Biochemist: A proline set in a strand marks this site on CheW, a chemotaxis protein from Pseudomonadota, and a 90-residue minibinder lies across it.

The target sequence is: MSITETPMTALTIRLEDELFAVEAGRVREILDLVPITEVPNAPAFVGGLINVRGRVVPLADLRVMFGMDRPEPDQDTRIVVMEVDIDGEPTIAGILADKVHDVTDIEPASIEEAPKVGMRWRPEFIKGIGKRNGGFIIIPDMEQIFSTSDGRSPSSAASEERPAS

The starting binder is: SAEERRRELMEDIRKALRILVRSIKTPEIFRGFVESLMRFIYQEPEPDGRIVDNIVQGYIENREEIRRLRRENIPALIELLVEILIQYLQ

Modelled complex:
């Protein structure tokens, strides 16, 4: 099933000031902020390691890949523990969210391609933009983000290949 | 059992590396990952520096193979890193 044919059941999260949608069926649990074991000298995308029921789960900070500010944690901060596919292999990651909202359905007809111009986010990290109640919500490409996440821009020659025209 | 715990630890390390391996590009970052993992597993504020040094040395000794696998075969790189780690962690 593709996004364009059936409603997407999504968990809505906020990163900085933007709403993002992740597949609700991939979410295993939502945790309050727990102690994080930092990984010294790692890029900021590597949020650390956390304990989820006695198991080691890596924490990722998607705000880094999107070039966002990273406000300090507060009462709304959550960790979304979810399945992601990386190089064809399922794994589990914790995703740091500034806030978690509701589960909602996003209609395929309301999903548009990310605009090439005027969008501050890298198009290769975005599957689409959904409209909801007069606002919009960003649908990230989690597999692409994790498959190119070395703590820098993706192999995004796009930035380097956008000379002033 | 001890064998079961070891298998679970290895799988946890694999899953963590699927997320993190592209960010762990230098011996310095690898050392940080090893230290954090040891604090996690052993619940120690300061990991045994000799064990950390041995694991990091294993990375350094395999540095050319690690560079090659990073370009060519990330799953195999993950297995090599797991092998280097598990040799000293239990």
């Amino acid at each position: 099933m593709s996004i364009t044919e059936t409603p997407m059941t999504a968990l809505t999260i906020r990163l900085e000031d933007e709403l993002f949608a992740v597949e609700a069926g991939r979410v295993r649990e939502i945790l309050d902020l727990v102690p994080i074991t930092e990984v010294p000298n790692a890029p900021a995308f590597v949020g650390g390691l956390i304990n989820v029921r006695g198991r080691v789960v890596p924490l990722a900070d998607l705000r880094v890949m999107f070039g966002m500010d990273r406000p300090e944690p507060d009462q709304d901060t959550r960790i979304v523990v979810m399945e992601v596919d990386i190089d064809g292999e399922p794994t589990i990651a914790g995703i740091l969210a500034d806030k978690v909202h509701d589960v909602t359905d996003i209609e395929p007809a309301s999903i548009e391609e990310a605009p090439k111009v005027g969008m501050r986010w890298r198009p290769e990290f975005i599957k689409g933009i959904g409209k909801r109640n007069g606002g919009f919500i960003i649908i990230p490409d989690m597999e692409q983000i994790f498959s190119t996440s070395d703590g820098r821009s993706p192999s995004s020659a796009a930035s380097e290949e956008r000379p002033a025209s | 059992s001890a064998e079961e715990r070891r298998r679970e630890l290895m799988e946890d390390i694999r899953k963590a590396l699927r997320i993190l391996v592209r960010s762990i590009k230098t011996p310095e970052i690898f050392r940080g990952f090893v230290e954090s993992l040891m604090r996690f597993i052993y619940q120690e504020p300061e990991p045994d520096g000799r064990i950390v040094d041995n694991i990091v040395q294993g990375y350094i000794e395999n540095r050319e193979e690690i560079r090659r696998l990073r370009r060519e075969n990330i799953p195999a790189l993950i297995e090599l890193l797991v092998e280097i780690l598990i040799q000293y962690l239990q």

How do they meet?

Structural biologist: The binder's first helix covers that proline, target Pro58, while its second runs past target Val39 and Val56. Every structure and binding outcome here comes from computation rather than measurement.

Biochemist: What does I19L do? Binder Ile19, in the first helix, rests against target Pro58, Ile86, Thr91, Ala93 and Phe146.

Structural biologist: The predicted effect is neutral. Leucine keeps all those partners except Thr91, so it probably covers this largely hydrophobic patch about as well. The starting sequence remains the working design.

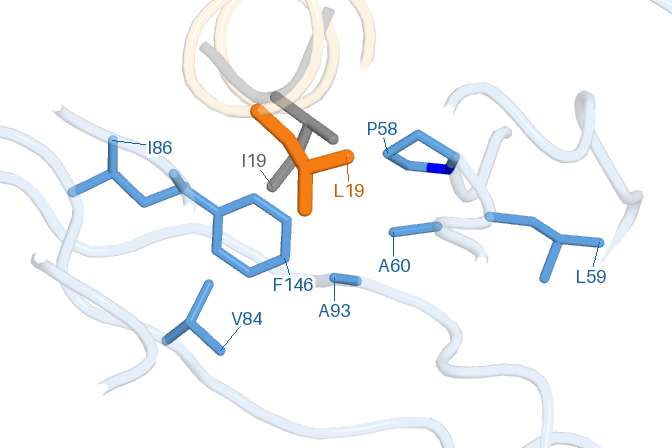
I19L near target Pro58, Ile86 and Phe146, with the old side chain gray, the new one orange and target residues blue. These views use one predicted model apiece and draw its polar contacts as dashes; only those that persist from model to model count as bonds in the text.

Biochemist: In the second helix, binder Ser36 hydrogen-bonds to the backbone of target Glu38 and touches Val39. What about S36N?

Structural biologist: It is computed to be strongly unfavorable, so serine stays. The variant has no reliably modelled binding arrangement, which leaves no contacts to interpret. Asparagine may be too large so close to the target loop.

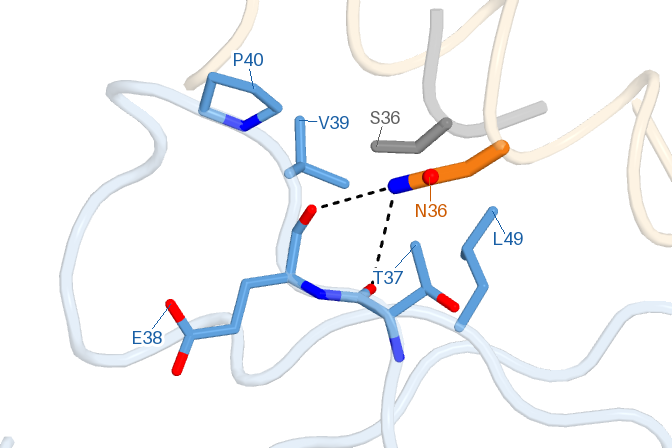
S36N beside target Glu38 and Val39.

Biochemist: Back at binder Ile19, on the patch around target Pro58, how does I19M fare?

Structural biologist: Predicted binding is about the same, and isoleucine is retained. Methionine keeps target Pro58, Ile86 and Phe146, trading Thr91 and Ala93 for Leu59 and Ala60. The patch seems to accept several hydrophobic shapes.

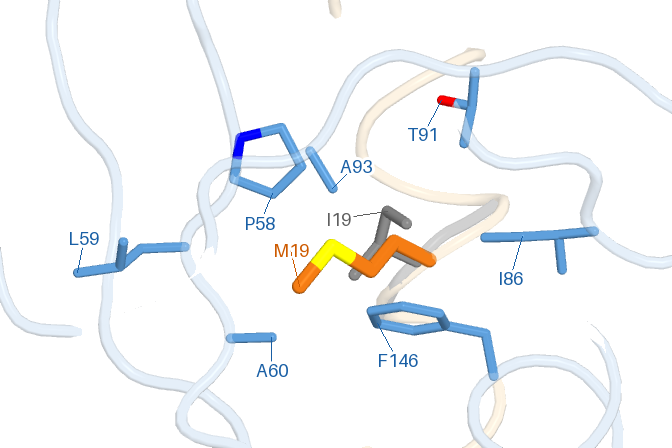
I19M among target Pro58, Leu59, Ala60, Ile86 and Phe146.

Biochemist: Binder Lys15, in the first helix, makes a backbone hydrogen bond to target Thr91. What happens with K15N?

Structural biologist: This variant is expected to be a much stronger binder, and it becomes the working design. Asn15 lies against target Ile92 and hydrogen-bonds to its backbone, although binder Ser36 loses contact with target Val39. A short, neutral amide probably pairs with the strand's exposed backbone better than a long, flexible lysine can.

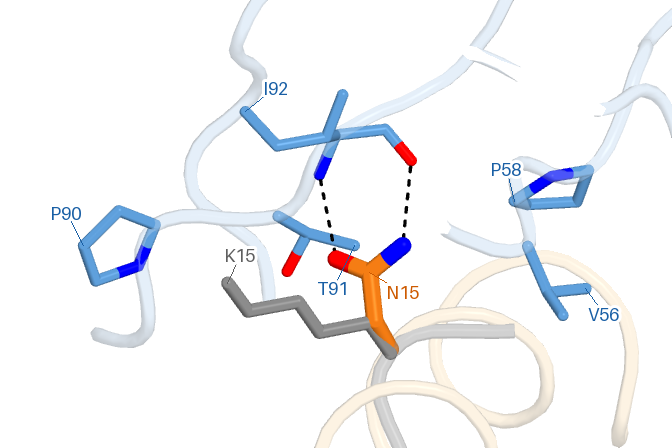
K15N beside target Thr91 and Ile92.

Biochemist: And F40A? From the second helix, binder Phe40 now contacts target Thr37, Leu49, Ile50, Asn51 and Val56.

Structural biologist: The change is computed to be favorable and joins K15N in the working design. Ala40 still touches target Leu49 and Val56, and its backbone hydrogen-bonds to Asn51. Elsewhere, binder Glu8 gains a salt bridge to target Arg55, and binder Asn15 reaches target Pro58 and Thr91, while binder Ala16 and Ile19 give up some packing. Removing the ring may let the helices settle differently against the strands.

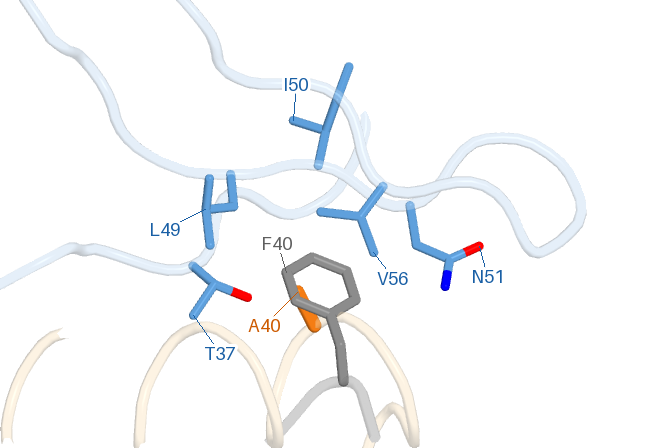
F40A near target Leu49, Asn51 and Val56.

Biochemist: In this working design, binder Ser36 bonds to the target's Glu38 backbone and again touches Val39. What does S36T give?

Structural biologist: The predicted effect is strongly negative, and the change is dropped. Threonine preserves both interactions and adds target Thr37 and Leu49. However, the first helix loses contacts, including the salt bridge from binder Glu8 to target Arg55. The extra methyl group plausibly acts as a wedge that shifts the binder.

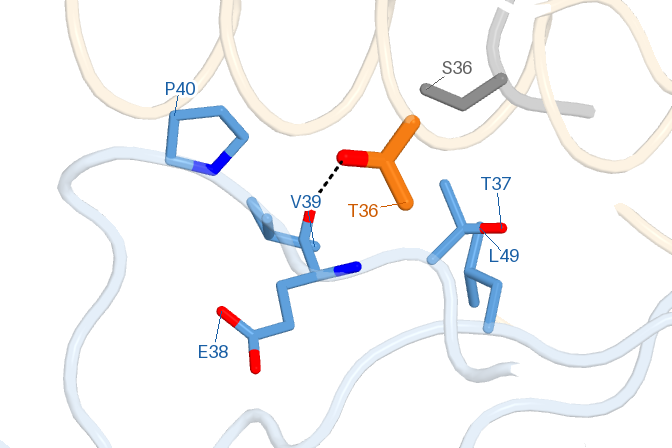
S36T with target Thr37, Glu38, Val39 and Leu49.

Biochemist: Binder Ser23, in the first helix, sits against target Pro43. How about S23V?

Structural biologist: A weaker binder is expected, so Ser23 stays. Valine keeps target Pro43 and adds Asp150, but the binder loses its Glu8 salt bridge and some packing by Asn15 and Leu20. A branched, nonpolar group may be awkward between these loops, next to a carboxylate.

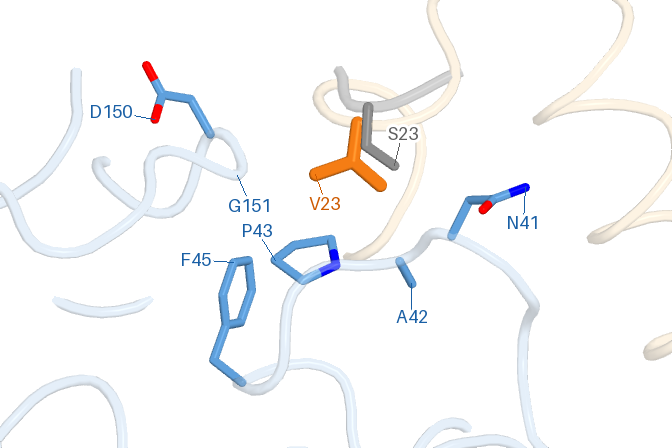
S23V near target Pro43 and Asp150.

Biochemist: What if S36V replaces the binder serine beside target Glu38 and Val39?

Structural biologist: That is computed to be unfavorable and is not kept. Valine touches target Thr37, Val39 and Leu49 without the bond to Glu38, and the binder's Glu8 salt bridge disappears again. Since threonine keeps the hydrogen bond and still suffers, bulk seems the likelier problem.

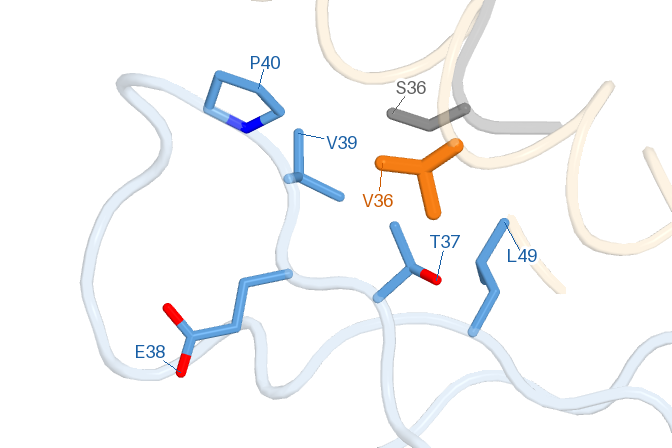
S36V beside target Thr37, Val39 and Leu49.

Biochemist: Binder Asn15 contacts target Pro58, Thr91 and Ile92, bonding to the Ile92 backbone. What comes of N15E?

Structural biologist: Its predicted effect is negative, so asparagine remains. Glutamate still touches target Thr91 and Ile92, but the hydrogen bond and the Pro58 contact go, as does the binder's Glu8 salt bridge. A carboxylate cannot donate a hydrogen bond as an amide can, which suggests this strand prefers a donor with the proper reach.

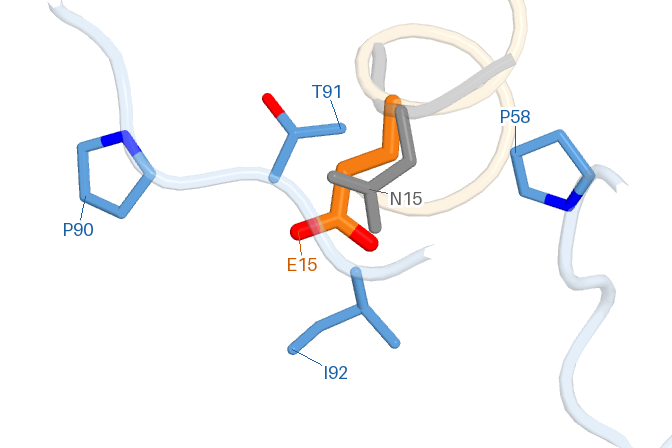
N15E near target Pro58, Thr91 and Ile92.

Biochemist: Gln43, in a binder loop, leans on target Asn51. Does Q43L matter?

Structural biologist: It is computed to be neutral, leaving the working design as it is. Leucine meets the same target residue, so the glutamine amide appears dispensable.

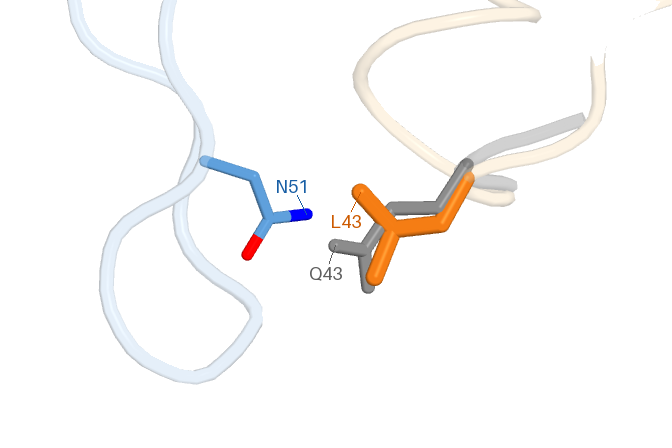
Q43L next to target Asn51.

Biochemist: Binder Ala16, in the first helix, only grazes target Leu49 and Pro58. What is the prediction for A16V?

Structural biologist: The variant is expected to bind about as well, and alanine stays. Valine makes fuller contact with both, and binder Leu20 reaches target Pro43. Binder Asn15, Arg18 and Leu37 each lose an interaction, though, so the gains and losses may cancel.

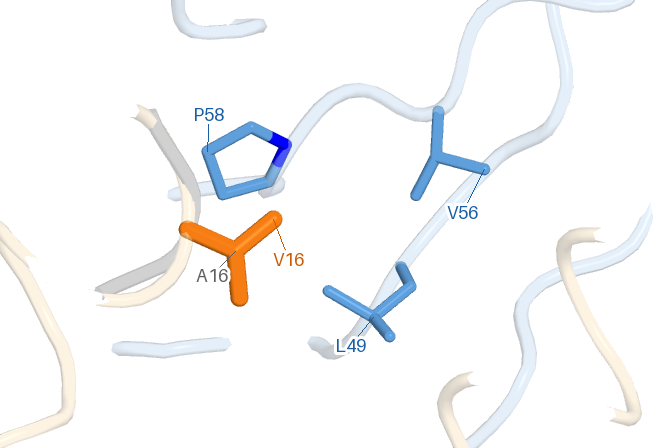
A16V facing target Leu49 and Pro58.

Biochemist: And G32R, where binder Gly32 in the second helix just brushes target Pro40?

Structural biologist: The predicted effect is negligible, so it is not adopted. Arginine lies against target Pro40 and hydrogen-bonds to Asn41. An exposed bond competes with water and may scarcely repay the cost of ordering such a long side chain.

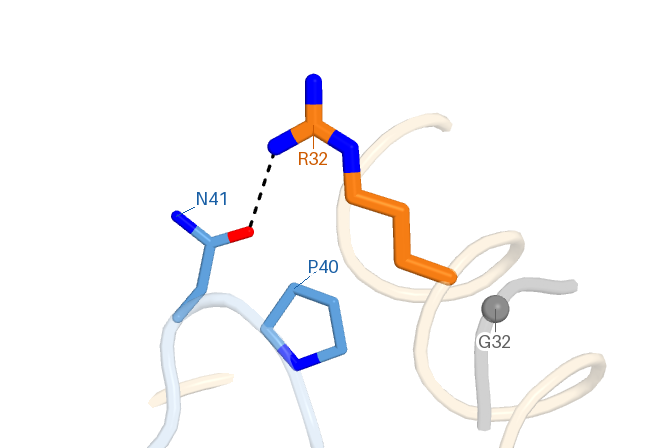
G32R beside target Pro40 and Asn41.

Biochemist: How does S36A compare, given the binder serine's bond to target Glu38 and its contact with Val39?

Structural biologist: It is computed to be neutral, and serine is carried forward. Alanine lacks the hydrogen bond but keeps target Val39, which binder Phe33 now touches too. With asparagine, threonine and valine all unfavorable, small size seems to count for more here than the hydroxyl.

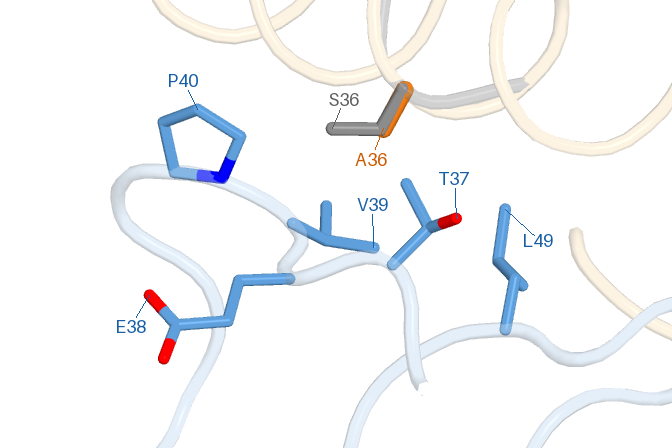
S36A near target Glu38 and Val39, with the old binder laid onto the new pose.

Biochemist: Binder Arg22, in the first helix, forms a salt bridge with target Asp87. What follows from R22M?

Structural biologist: Expected binding hardly moves, and arginine stays. Methionine gives up the bridge and contacts target Asp150 instead. The charge pair may contribute little, or the new contact may make up for it.

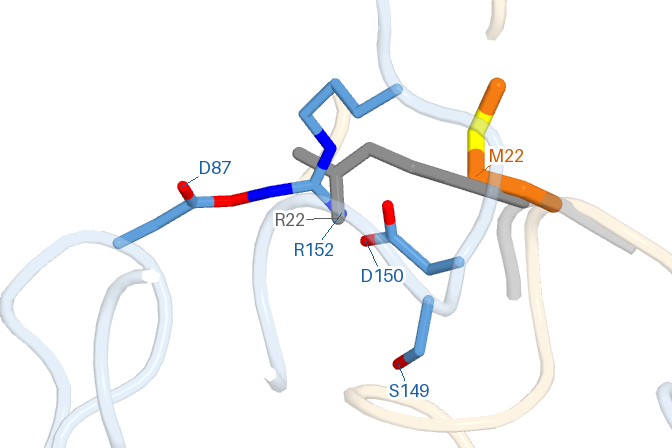
R22M with target Asp87 and Asp150.

Biochemist: Binder Ile13, also in the first helix, has no consistent contact with the target. What about I13L?

Structural biologist: The predicted effect is neutral, so the working design is unchanged. Leucine likewise finds no steady partner, which may explain the result. Elsewhere, binder Ile41 gains a backbone hydrogen bond to target Asn51, while binder Asn15 loses target Pro58.

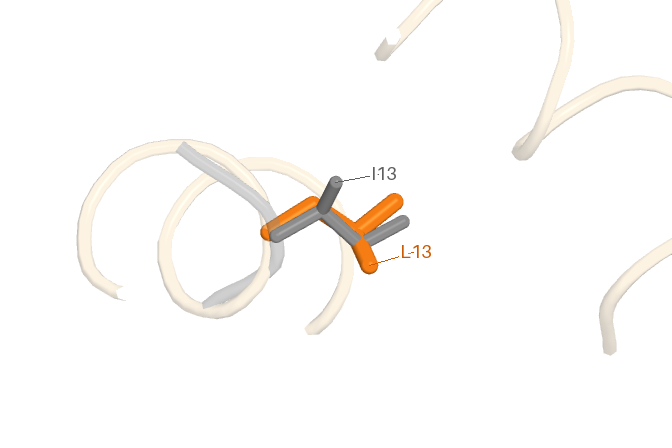
I13L, with no target residue close enough to be drawn.

Biochemist: In the second helix, binder Ile29 touches target Asn41. How does I29S turn out?

Structural biologist: A comparable binder is expected, and isoleucine is kept. Serine hardly reaches target Asn41, suggesting that nonpolar contact with this polar loop residue adds little.

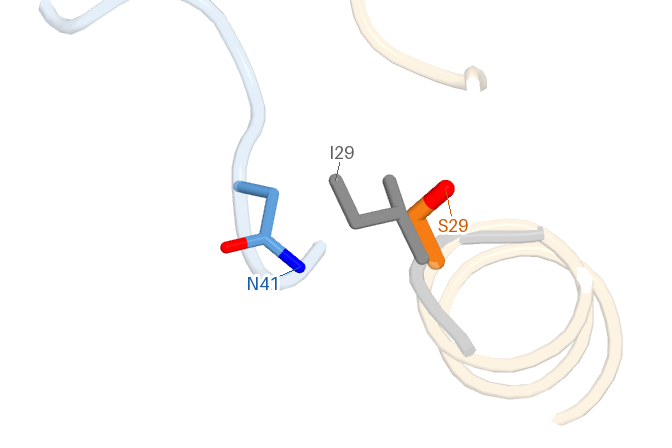
I29S near target Asn41.

Biochemist: What does R22T do at the binder arginine paired with target Asp87?

Structural biologist: It too is computed to be neutral and is not taken up. Threonine touches target Ser149 and forms no bridge. Both uncharged replacements are tolerated, so the charge pair looks optional.

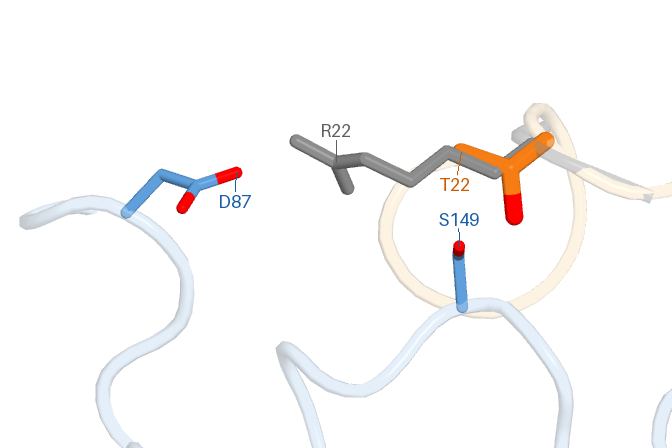
R22T with target Asp87 and Ser149.

Biochemist: Which design comes out best overall?

Structural biologist: The K15N/F40A variant, which is expected to be a much stronger binder than the start and has a confidently predicted interface.

Its sequence is: SAEERRRELMEDIRNALRILVRSIKTPEIFRGFVESLMRAIYQEPEPDGRIVDNIVQGYIENREEIRRLRRENIPALIELLVEILIQYLQ

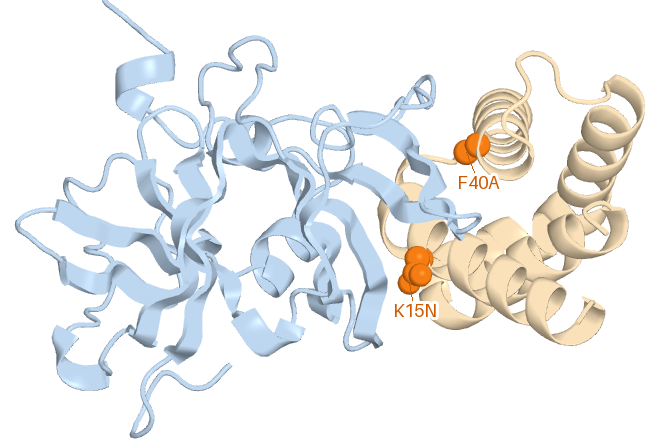
The whole final complex, with the target pale blue, the binder pale orange and the K15N/F40A side chains as orange spheres.

Biochemist: So what does this target want from a binder?

Structural biologist: Along the binder's first helix, the predictions favor asparagine at position 15, bonding to the backbone of target Ile92. At 19, isoleucine, leucine and methionine serve similarly over target Pro58, Ile86 and Phe146. In the model, binder Glu8 and Asp12 also pair with target Arg55, and binder Leu20, Leu37 and Ile41 supply hydrophobic packing, though no variant tests these directly.

Along the second helix, the predictions favor small side chains: alanine over phenylalanine at 40, against target Leu49 and Val56, and serine or alanine at 36, beside target Val39. They argue against larger residues at binder position 36, valine at 23, and lysine or glutamate at 15. The changes at 13, 16, 22, 29, 32 and 43 make little computed difference. An added contact is best judged across the whole interface, because a side chain that touches more locally can cost interactions on the other helix.